The target is the blue (type 1) copper domain-containing protein from Methylocystis.

Target sequence: MKSLLLSRRLSLTIGLAALAASPSALAEPAPTQINIEHYAFGPPELTVKAGEKVSFVNNDQIPHSVVVQAPNGETFRSKEQLDEGEAFNVVFSTAGEAAYFCDLHPGMRGKITVTK

Starting minibinder: SLKEIVDLGDDLLKFTGKKPEDITKEDAEKFVEKAKDKYSKQYLFDLRYLIIKKGNAKKFHEFIDKVKERLQ

The predicted pose of the binder on its target:
């Protein structure tokens, strides 16, 4: 005669803690900064989320420019001569890879990876 | 290359025989005319920007000194 002793294989896979995403709109994070210094961008490679502001700051005593080729095919351009202490700000709306360079100095380039 | 801008700065000092603070706009103009086929146009522009347009040869050489530090 049948005996139904089912094994107690109930794995108690608990339990996704509910992630309370608390979007605090009260404090905006400082923009992620790319410094232009001694003929280089620092950092040369950066990852940001879509909607985050990236600030290119010229810390060199000579002018530079910034040309950004965004993932969606848009091009963002600073003034032709971004002077010492000046900043150029970009916000990316689309995830993907953005490339950027200085129009004035060959070989000054970098990239930004934009995540959703 | 960054060596080129450093060499440009050193050649300006040799050309004038002056301390950086004593280099005039006229000195820089003469140097650029003599050096225009030796150095890249953009590095010559950077020199003209700081010395001739801004009138500050000391600031140009301070910048070069910082570039030298980066090369070490």
């Amino acid at each position: 005669m049948k005996s139904l002793l089912l094994s107690r294989r109930l794995s108690l896979t608990i339990g996704l803690a509910a992630l309370a995403a608390s979007p605090s709109a009260l404090a905006e994070p400082a923009p992620t900064q790319i410094n232009i210094e001694h003929y280089a961008f620092g950092p040369p490679e950066l990852t940001v989320k879509a909607g985050e502001k990236v600030s290119f700051v010229n810390n060199d005593q000579i002018p530079h420019s910034v040309v950004v080729q965004a993932p969606n095919g848009e091009t963002f351009r600073s003034k032709e001569q971004l002077d010492e202490g000046e900043a150029f700000n970009v916000v990316f709306s689309t995830a993907g890879e953005a490339a950027y360079f200085c129009d004035l100095h060959p070989g000054m380039r970098g990239k930004i990876t934009v995540t959703k | 290359s960054l060596k080129e801008i450093v060499d440009l700065g050193d050649d300006l000092l040799k050309f004038t025989g002056k301390k950086p603070e004593d280099i005039t706009k006229e000195d820089a103009e003469k140097f650029v005319e003599k050096a225009k086929d030796k150095y890249s146009k953009q590095y010559l522009f950077d020199l003209r920007y700081l010395i001739i347009k801004k009138g500050n040869a000391k600031k140009f050489h301070e910048f070069i000194d910082k570039v030298k530090e980066r090369l070490q």

All structures and effects on binding below were computed, and none has been tested experimentally.

The first mutant changed the binder's tyrosine 43 to phenylalanine in helix 3, where the tyrosine rested against target Tyr39. There was reason to expect binding about as strong as before, so the starting design remained the template. Phenylalanine kept the contact, suggesting that the ring did the work and the hydroxyl added little.

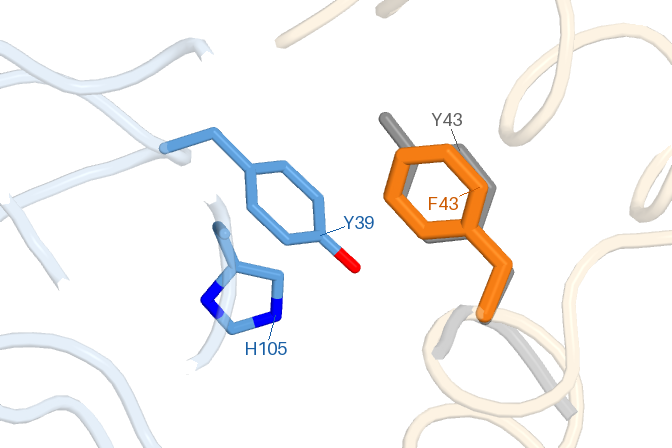
Tyrosine 43 to phenylalanine near target Tyr39 and His105, with the old side chain gray, the new one orange and target residues blue. Each close-up shows one of several predicted models, with close polar atoms joined by dashes; only those that persist from model to model count as bonds in the text.

Next came aspartate 46 to isoleucine, also in helix 3. The aspartate hydrogen-bonded to target Tyr39 and His105 and touched target Ile62. The predicted verdict was a large loss. The mutant could not be placed reliably on the target, probably because a hydrocarbon side chain cannot accept either hydrogen bond.

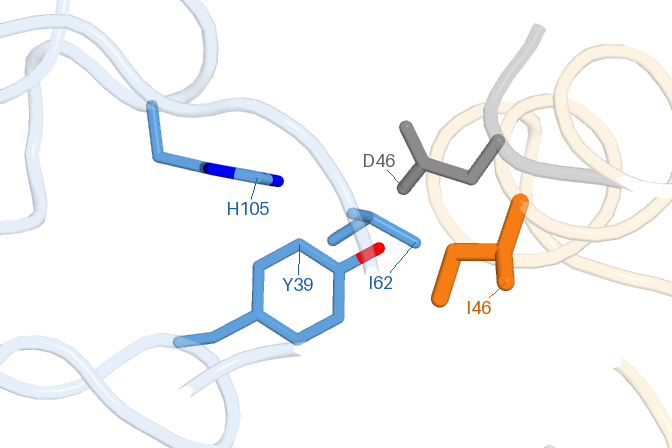
Aspartate 46 to isoleucine, with target Tyr39, Ile62 and His105.

Isoleucine 5 to arginine was paired with lysine 53 to phenylalanine. Ile5, in helix 1, lay against target Tyr39, while Lys53, in helix 3, had no consistent partner. One would expect this mutant to bind far more weakly than the template. No dependable complex emerged. Putting a charge into a hydrophobic contact is a plausible cause, but neither change was tried alone.

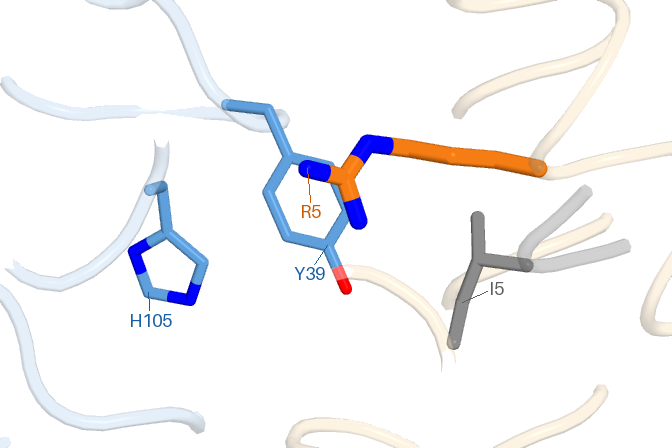
Isoleucine 5 to arginine, with target Tyr39 and His105.

Aspartate 46 to leucine again replaced the hydrogen-bond partner of target Tyr39 and His105. There was reason to expect much weaker binding, and the binder's placement was uncertain. Leucine branches at the same carbon as aspartate, so a similar shape apparently could not substitute for the carboxylate.

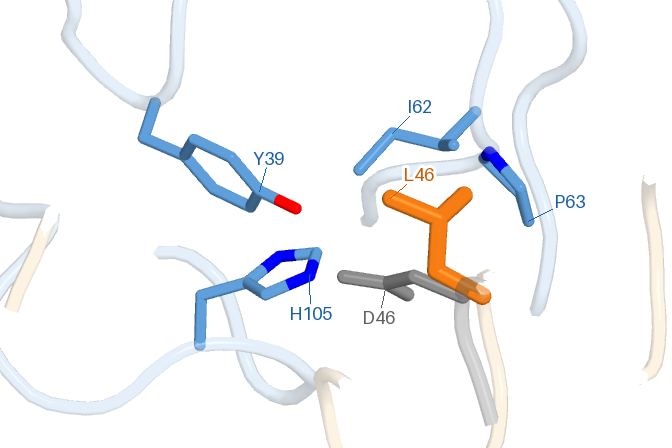
Aspartate 46 to leucine, overlaid on the template's pose, with target Tyr39, Ile62, Pro63 and His105.

In helix 4, arginine 70 to lysine altered a residue that leaned on target His38. The predicted verdict was a large gain, and this mutant became the template. Lysine still touched His38, while binder Gln42 lost target Leu104 and binder Lys66 lost His38. A slimmer cation may fit better beside that histidine, though the contacts do not explain so large an effect.

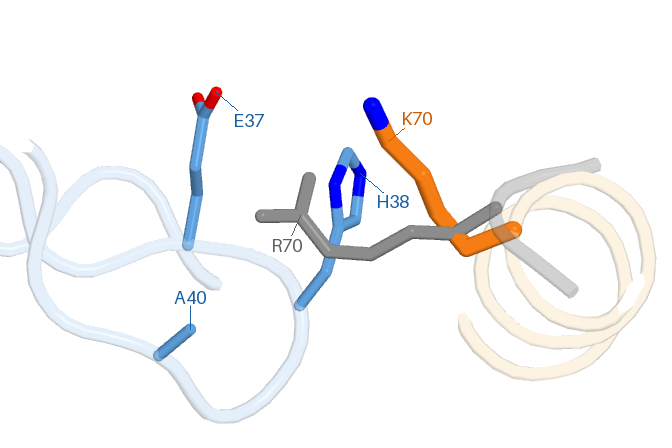
Arginine 70 to lysine, with target Glu37, His38 and Ala40.

Glutamine 42 to leucine and tyrosine 49 to glutamine came together in helix 3. Gln42 touched target His105 and Pro106, and Tyr49 lay on target Pro63 and hydrogen-bonded to target Asp83. One would expect far weaker binding than with the template. The model found no convincing arrangement, which could reflect the missing amide at 42, the missing phenol at 49, or both.

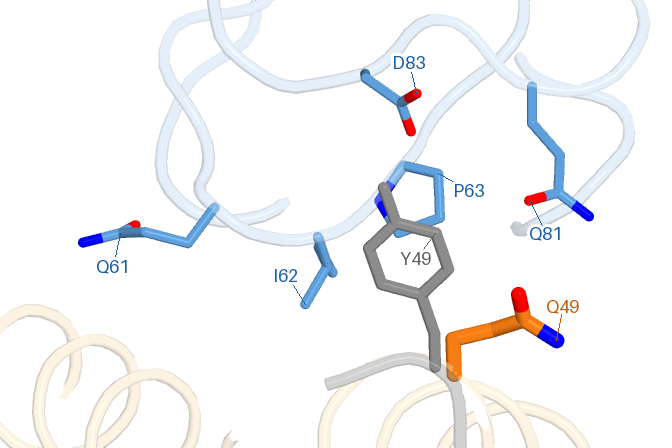
Tyrosine 49 to glutamine, with target Gln61, Ile62, Pro63, Gln81 and Asp83.

Lysine 59 to arginine changed a helix 4 residue that touched target Gln61 and formed a salt bridge with target Glu84. There was reason to expect weaker binding. Arginine kept both interactions, and binder Lys66 regained target His38, so the contacts offer no clear explanation.

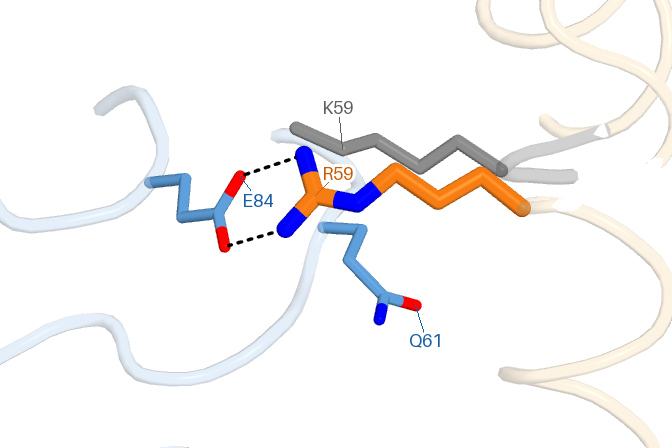
Lysine 59 to arginine, with target Gln61 and Glu84.

Glutamine 42 to leucine was then tried alone, at the contact with target His105 and Pro106. The computed verdict was a large loss, with no reliable binding geometry. This change was therefore enough to account for the earlier double mutant, leaving the importance of binder Tyr49 unresolved. The target loop here may prefer a polar neighbor of glutamine's length.

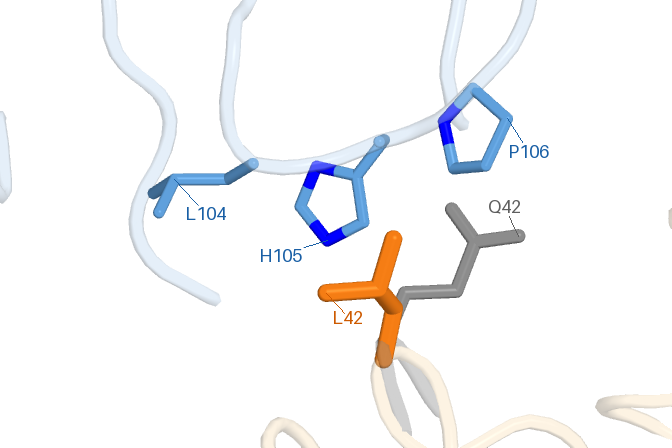
Glutamine 42 to leucine, with target Leu104, His105 and Pro106.

Another mutant combined tyrosine 43 to phenylalanine with phenylalanine 63 to valine. Tyr43 touched target Tyr39, and Phe63, in helix 4, spanned target Tyr39, Asp60, Gln61 and Ile62. One would expect this pair to bind more weakly than the template. Phe43 added target His105, but Val63 reached only target His38 and Tyr39, and among other shifts binder Lys59 lost its salt bridge. Since the change at 43 had been neutral alone, valine's short reach was the likelier cause.

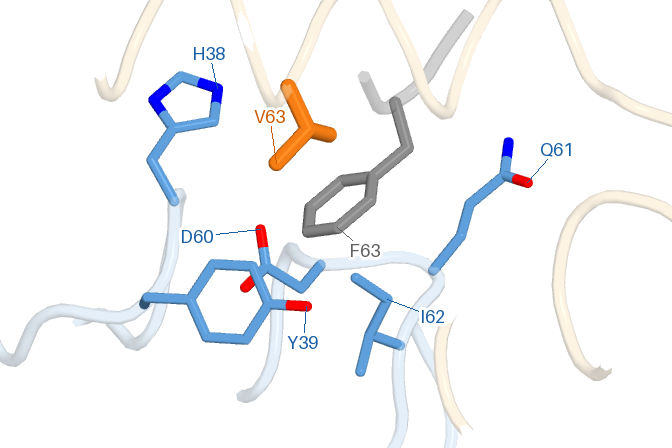
Phenylalanine 63 to valine, with target His38, Tyr39, Asp60, Gln61 and Ile62.

Helix 3 then took phenylalanine 45 to alanine, aspartate 46 to proline and lysine 54 to glutamate. Phe45 touched target Pro63 and Gln81, Asp46 bonded to target Tyr39 and His105, and Lys54 had no regular contact. There was reason to expect far weaker binding. No trustworthy pose was found. Proline removes the carboxylate and tends to disrupt helices, although the other changes may have contributed.

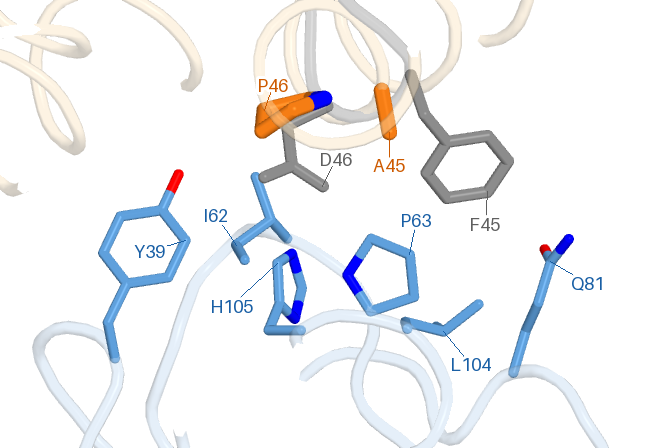
Aspartate 46 to proline and phenylalanine 45 to alanine, overlaid on the template's pose, with target Tyr39, Pro63, Gln81 and His105 among the residues drawn.

Phenylalanine 63 to methionine replaced the ring lying across target Tyr39 and Asp60 through Ile62. The predicted verdict was a loss. Methionine held on to Tyr39 and Ile62 but missed Asp60 and Gln61, suggesting that a flexible chain covers this patch less well than a broad ring.

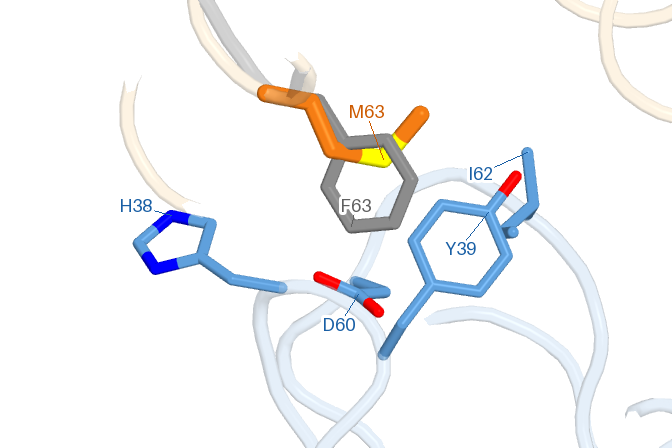
Phenylalanine 63 to methionine, with the template overlaid on the new pose, beside target His38, Tyr39, Asp60 and Ile62.

Aspartate 46 to tyrosine put an aromatic residue at the site bonded to target Tyr39 and His105. One would expect much weaker binding than with the template. The complex could not be modeled with confidence. Tyrosine can hydrogen-bond, but it is uncharged and probably too bulky to stand in for aspartate.

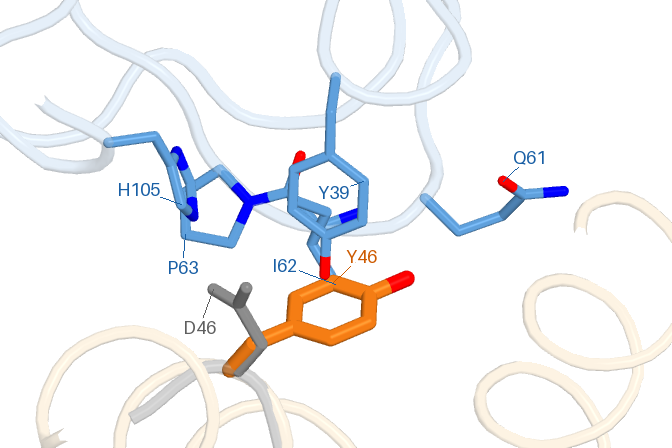
Aspartate 46 to tyrosine, overlaid on the template's pose, with target Tyr39, Gln61, Ile62, Pro63 and His105.

Leucine 44 to phenylalanine came with lysine 70 to arginine. Leu44, in helix 3, made no steady contact, and Lys70 touched target His38. There was reason to expect a large drop in binding. Phe44 stayed off the target, while binder Arg70 and Lys66 both met His38, as they had at the start. Undoing the earlier gain at 70 probably explains the drop, though a cost from Phe44 cannot be excluded.

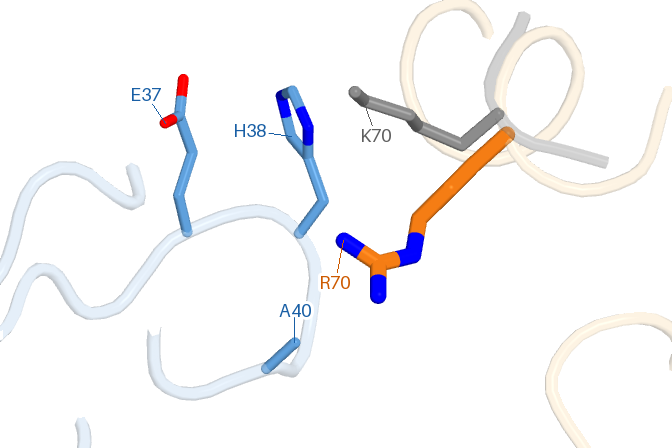
Lysine 70 to arginine, with target Glu37, His38 and Ala40.

Leucine 44 to isoleucine changed that same noncontacting position by itself. The computed verdict was neutral, and the template was kept. Isoleucine did not engage the target either, which likely explains why the swap mattered so little.

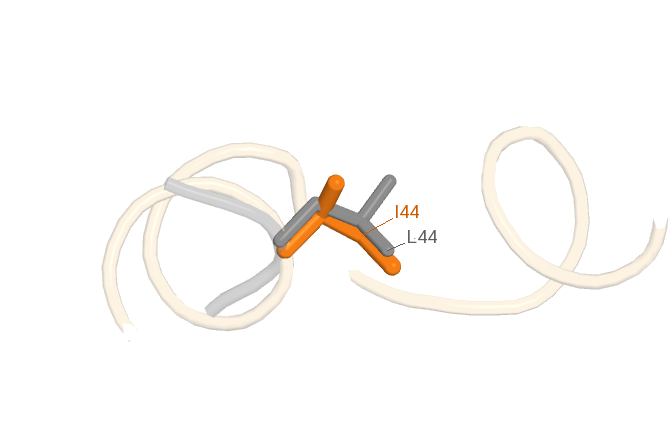
Leucine 44 to isoleucine, with no target residue near enough to draw.

Isoleucine 5 to methionine, glutamine 42 to asparagine and phenylalanine 63 to valine were made together. On the target, Ile5 touched Tyr39, Gln42 touched His105 and Pro106, and Phe63 covered Tyr39 and Asp60 through Ile62. One would expect this mutant to bind far less tightly. Met5 only grazed target Tyr39, Asn42 instead hydrogen-bonded to the backbone of target Leu104, and Val63 kept only target Gln61. Thinner packing at all three sites probably outweighed any new hydrogen bonding.

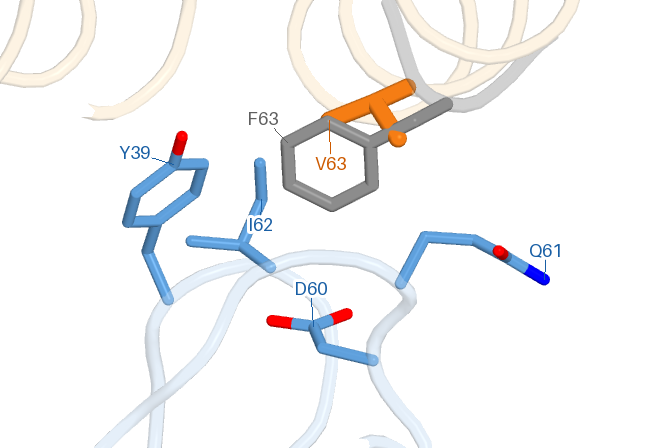
Phenylalanine 63 to valine, with target Tyr39, Asp60, Gln61 and Ile62.

The next mutant carried leucine 2 to phenylalanine, phenylalanine 45 to leucine and phenylalanine 63 to alanine. Leu2, in helix 1, met target Tyr39, Phe45 met target Pro63 and Gln81, and Phe63 bridged target Tyr39 and the Asp60 loop. There was reason to expect much weaker binding. Phe2 extended to target Gly107 and Met108, but Leu45 lost steady contact and Ala63 touched only target His38. Removing two interface rings seems the likely cause, though their shares cannot be separated.

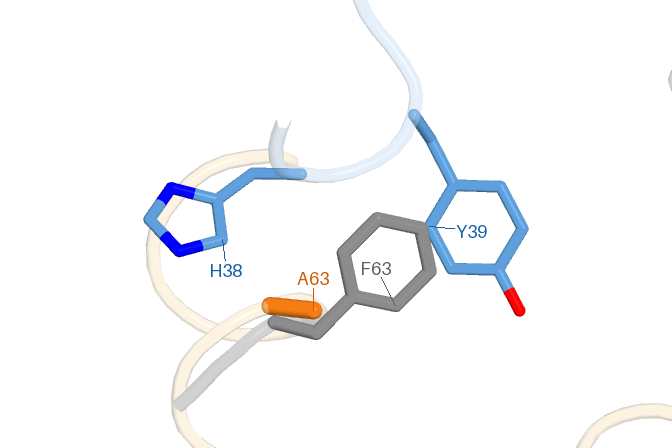
Phenylalanine 63 to alanine, with the template overlaid on the new pose, beside target His38 and Tyr39.

Arginine 48 to lysine in helix 3 and histidine 61 to phenylalanine in helix 4 changed two binder residues with no lasting target contact. The predicted verdict was a gain, and both entered the template. Neither new residue engaged the target, but binder Phe45 gained target Leu104 and binder Tyr49 gained target Gln81, while binder Leu50 lost target Gln61. Either change may have subtly altered how the helices sat.

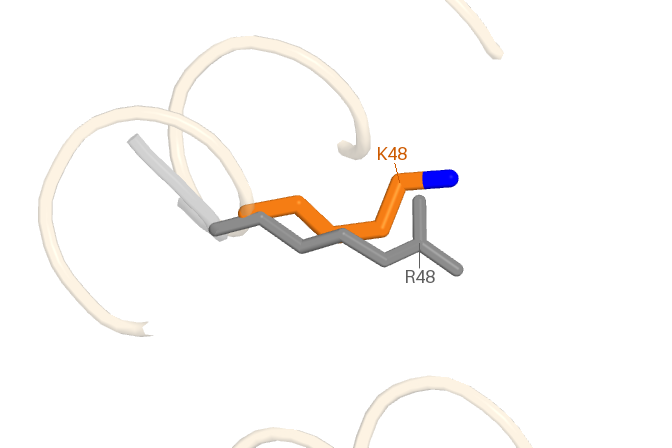
Arginine 48 to lysine, with no target residue within drawing range.

Lysine 14 to glutamate accompanied tyrosine 43 to phenylalanine. Lys14, in helix 1, had no stable target partner, and Tyr43 touched target Tyr39. One would expect weaker binding than with the template. Phe43 kept its contact and Glu14 made none, while binder Phe45 picked up target Pro63 and binder Lys53 bonded to target Gln81. These contacts do not explain the loss, but the earlier neutral result at 43 points toward the charge reversal.

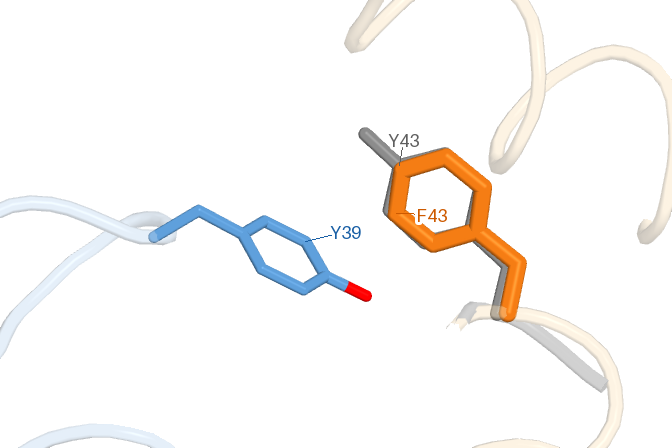
Tyrosine 43 to phenylalanine, with target Tyr39.

Lysine 3 to glutamate, tyrosine 43 to phenylalanine and glutamate 69 to lysine were also combined. Tyr43 rested on target Tyr39, whereas Lys3 in helix 1 and Glu69 in helix 4 had no steady contacts. There was reason to expect stronger binding, and all three were carried forward. The new residues kept the same contact pattern, but binder Lys66 gained a salt bridge to target Asp60. Perhaps removing the nearby Glu69 freed Lys66 to face the target, though no mutant isolated this.

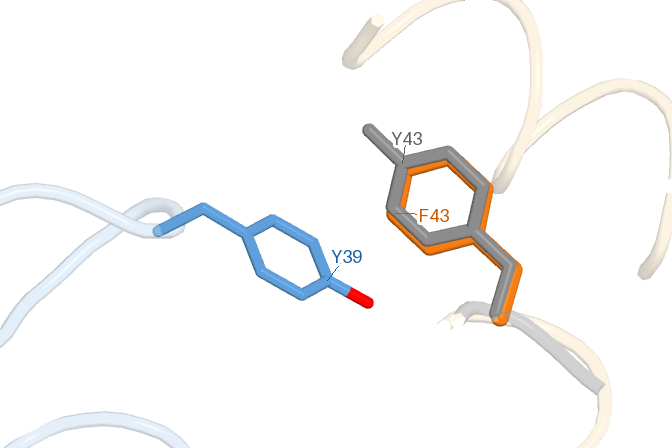
Tyrosine 43 to phenylalanine, beside target Tyr39.

That mutant was the best design overall, predicted to bind far better than the start. It carried lysine 3 to glutamate, tyrosine 43 to phenylalanine, arginine 48 to lysine, histidine 61 to phenylalanine, glutamate 69 to lysine and arginine 70 to lysine.

Final sequence: SLEEIVDLGDDLLKFTGKKPEDITKEDAEKFVEKAKDKYSKQFLFDLKYLIIKKGNAKKFFEFIDKVKKKLQ

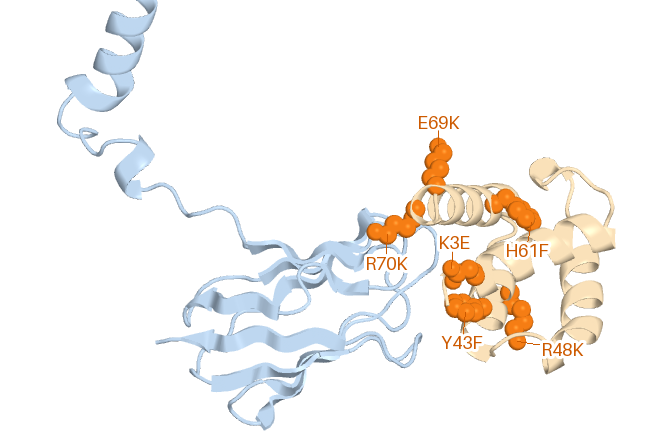
The final complex, with the target pale blue, the binder pale orange and side chains that differ from the start as orange spheres.

For this mostly loop-built site, the predictions favor surrounding target Tyr39 with hydrophobic side chains from binder positions 2, 5, 43 and 63. Either tyrosine or phenylalanine serves at 43, while 63 prefers phenylalanine, which also covers target Asp60 through Ile62. They favor aspartate at 46 to hydrogen-bond with target Tyr39 and His105, glutamine at 42 against target His105 and Pro106, and lysine over arginine at 59 and 70. Binder Phe45, Tyr49 and Leu50 completed the modeled packing, and binder Lys54, Lys59 and Lys66 paired with the target's acidic Asp83, Glu84, and Glu37 and Asp60, respectively.

The predictions argue against hydrophobic or bulky replacements at 46, leucine at 42 and nonaromatic residues at 63, and less certainly against arginine at 5 or glutamate at 14. They also favor attention to positions outside the interface, where combined changes improved predicted binding without making target contacts of their own.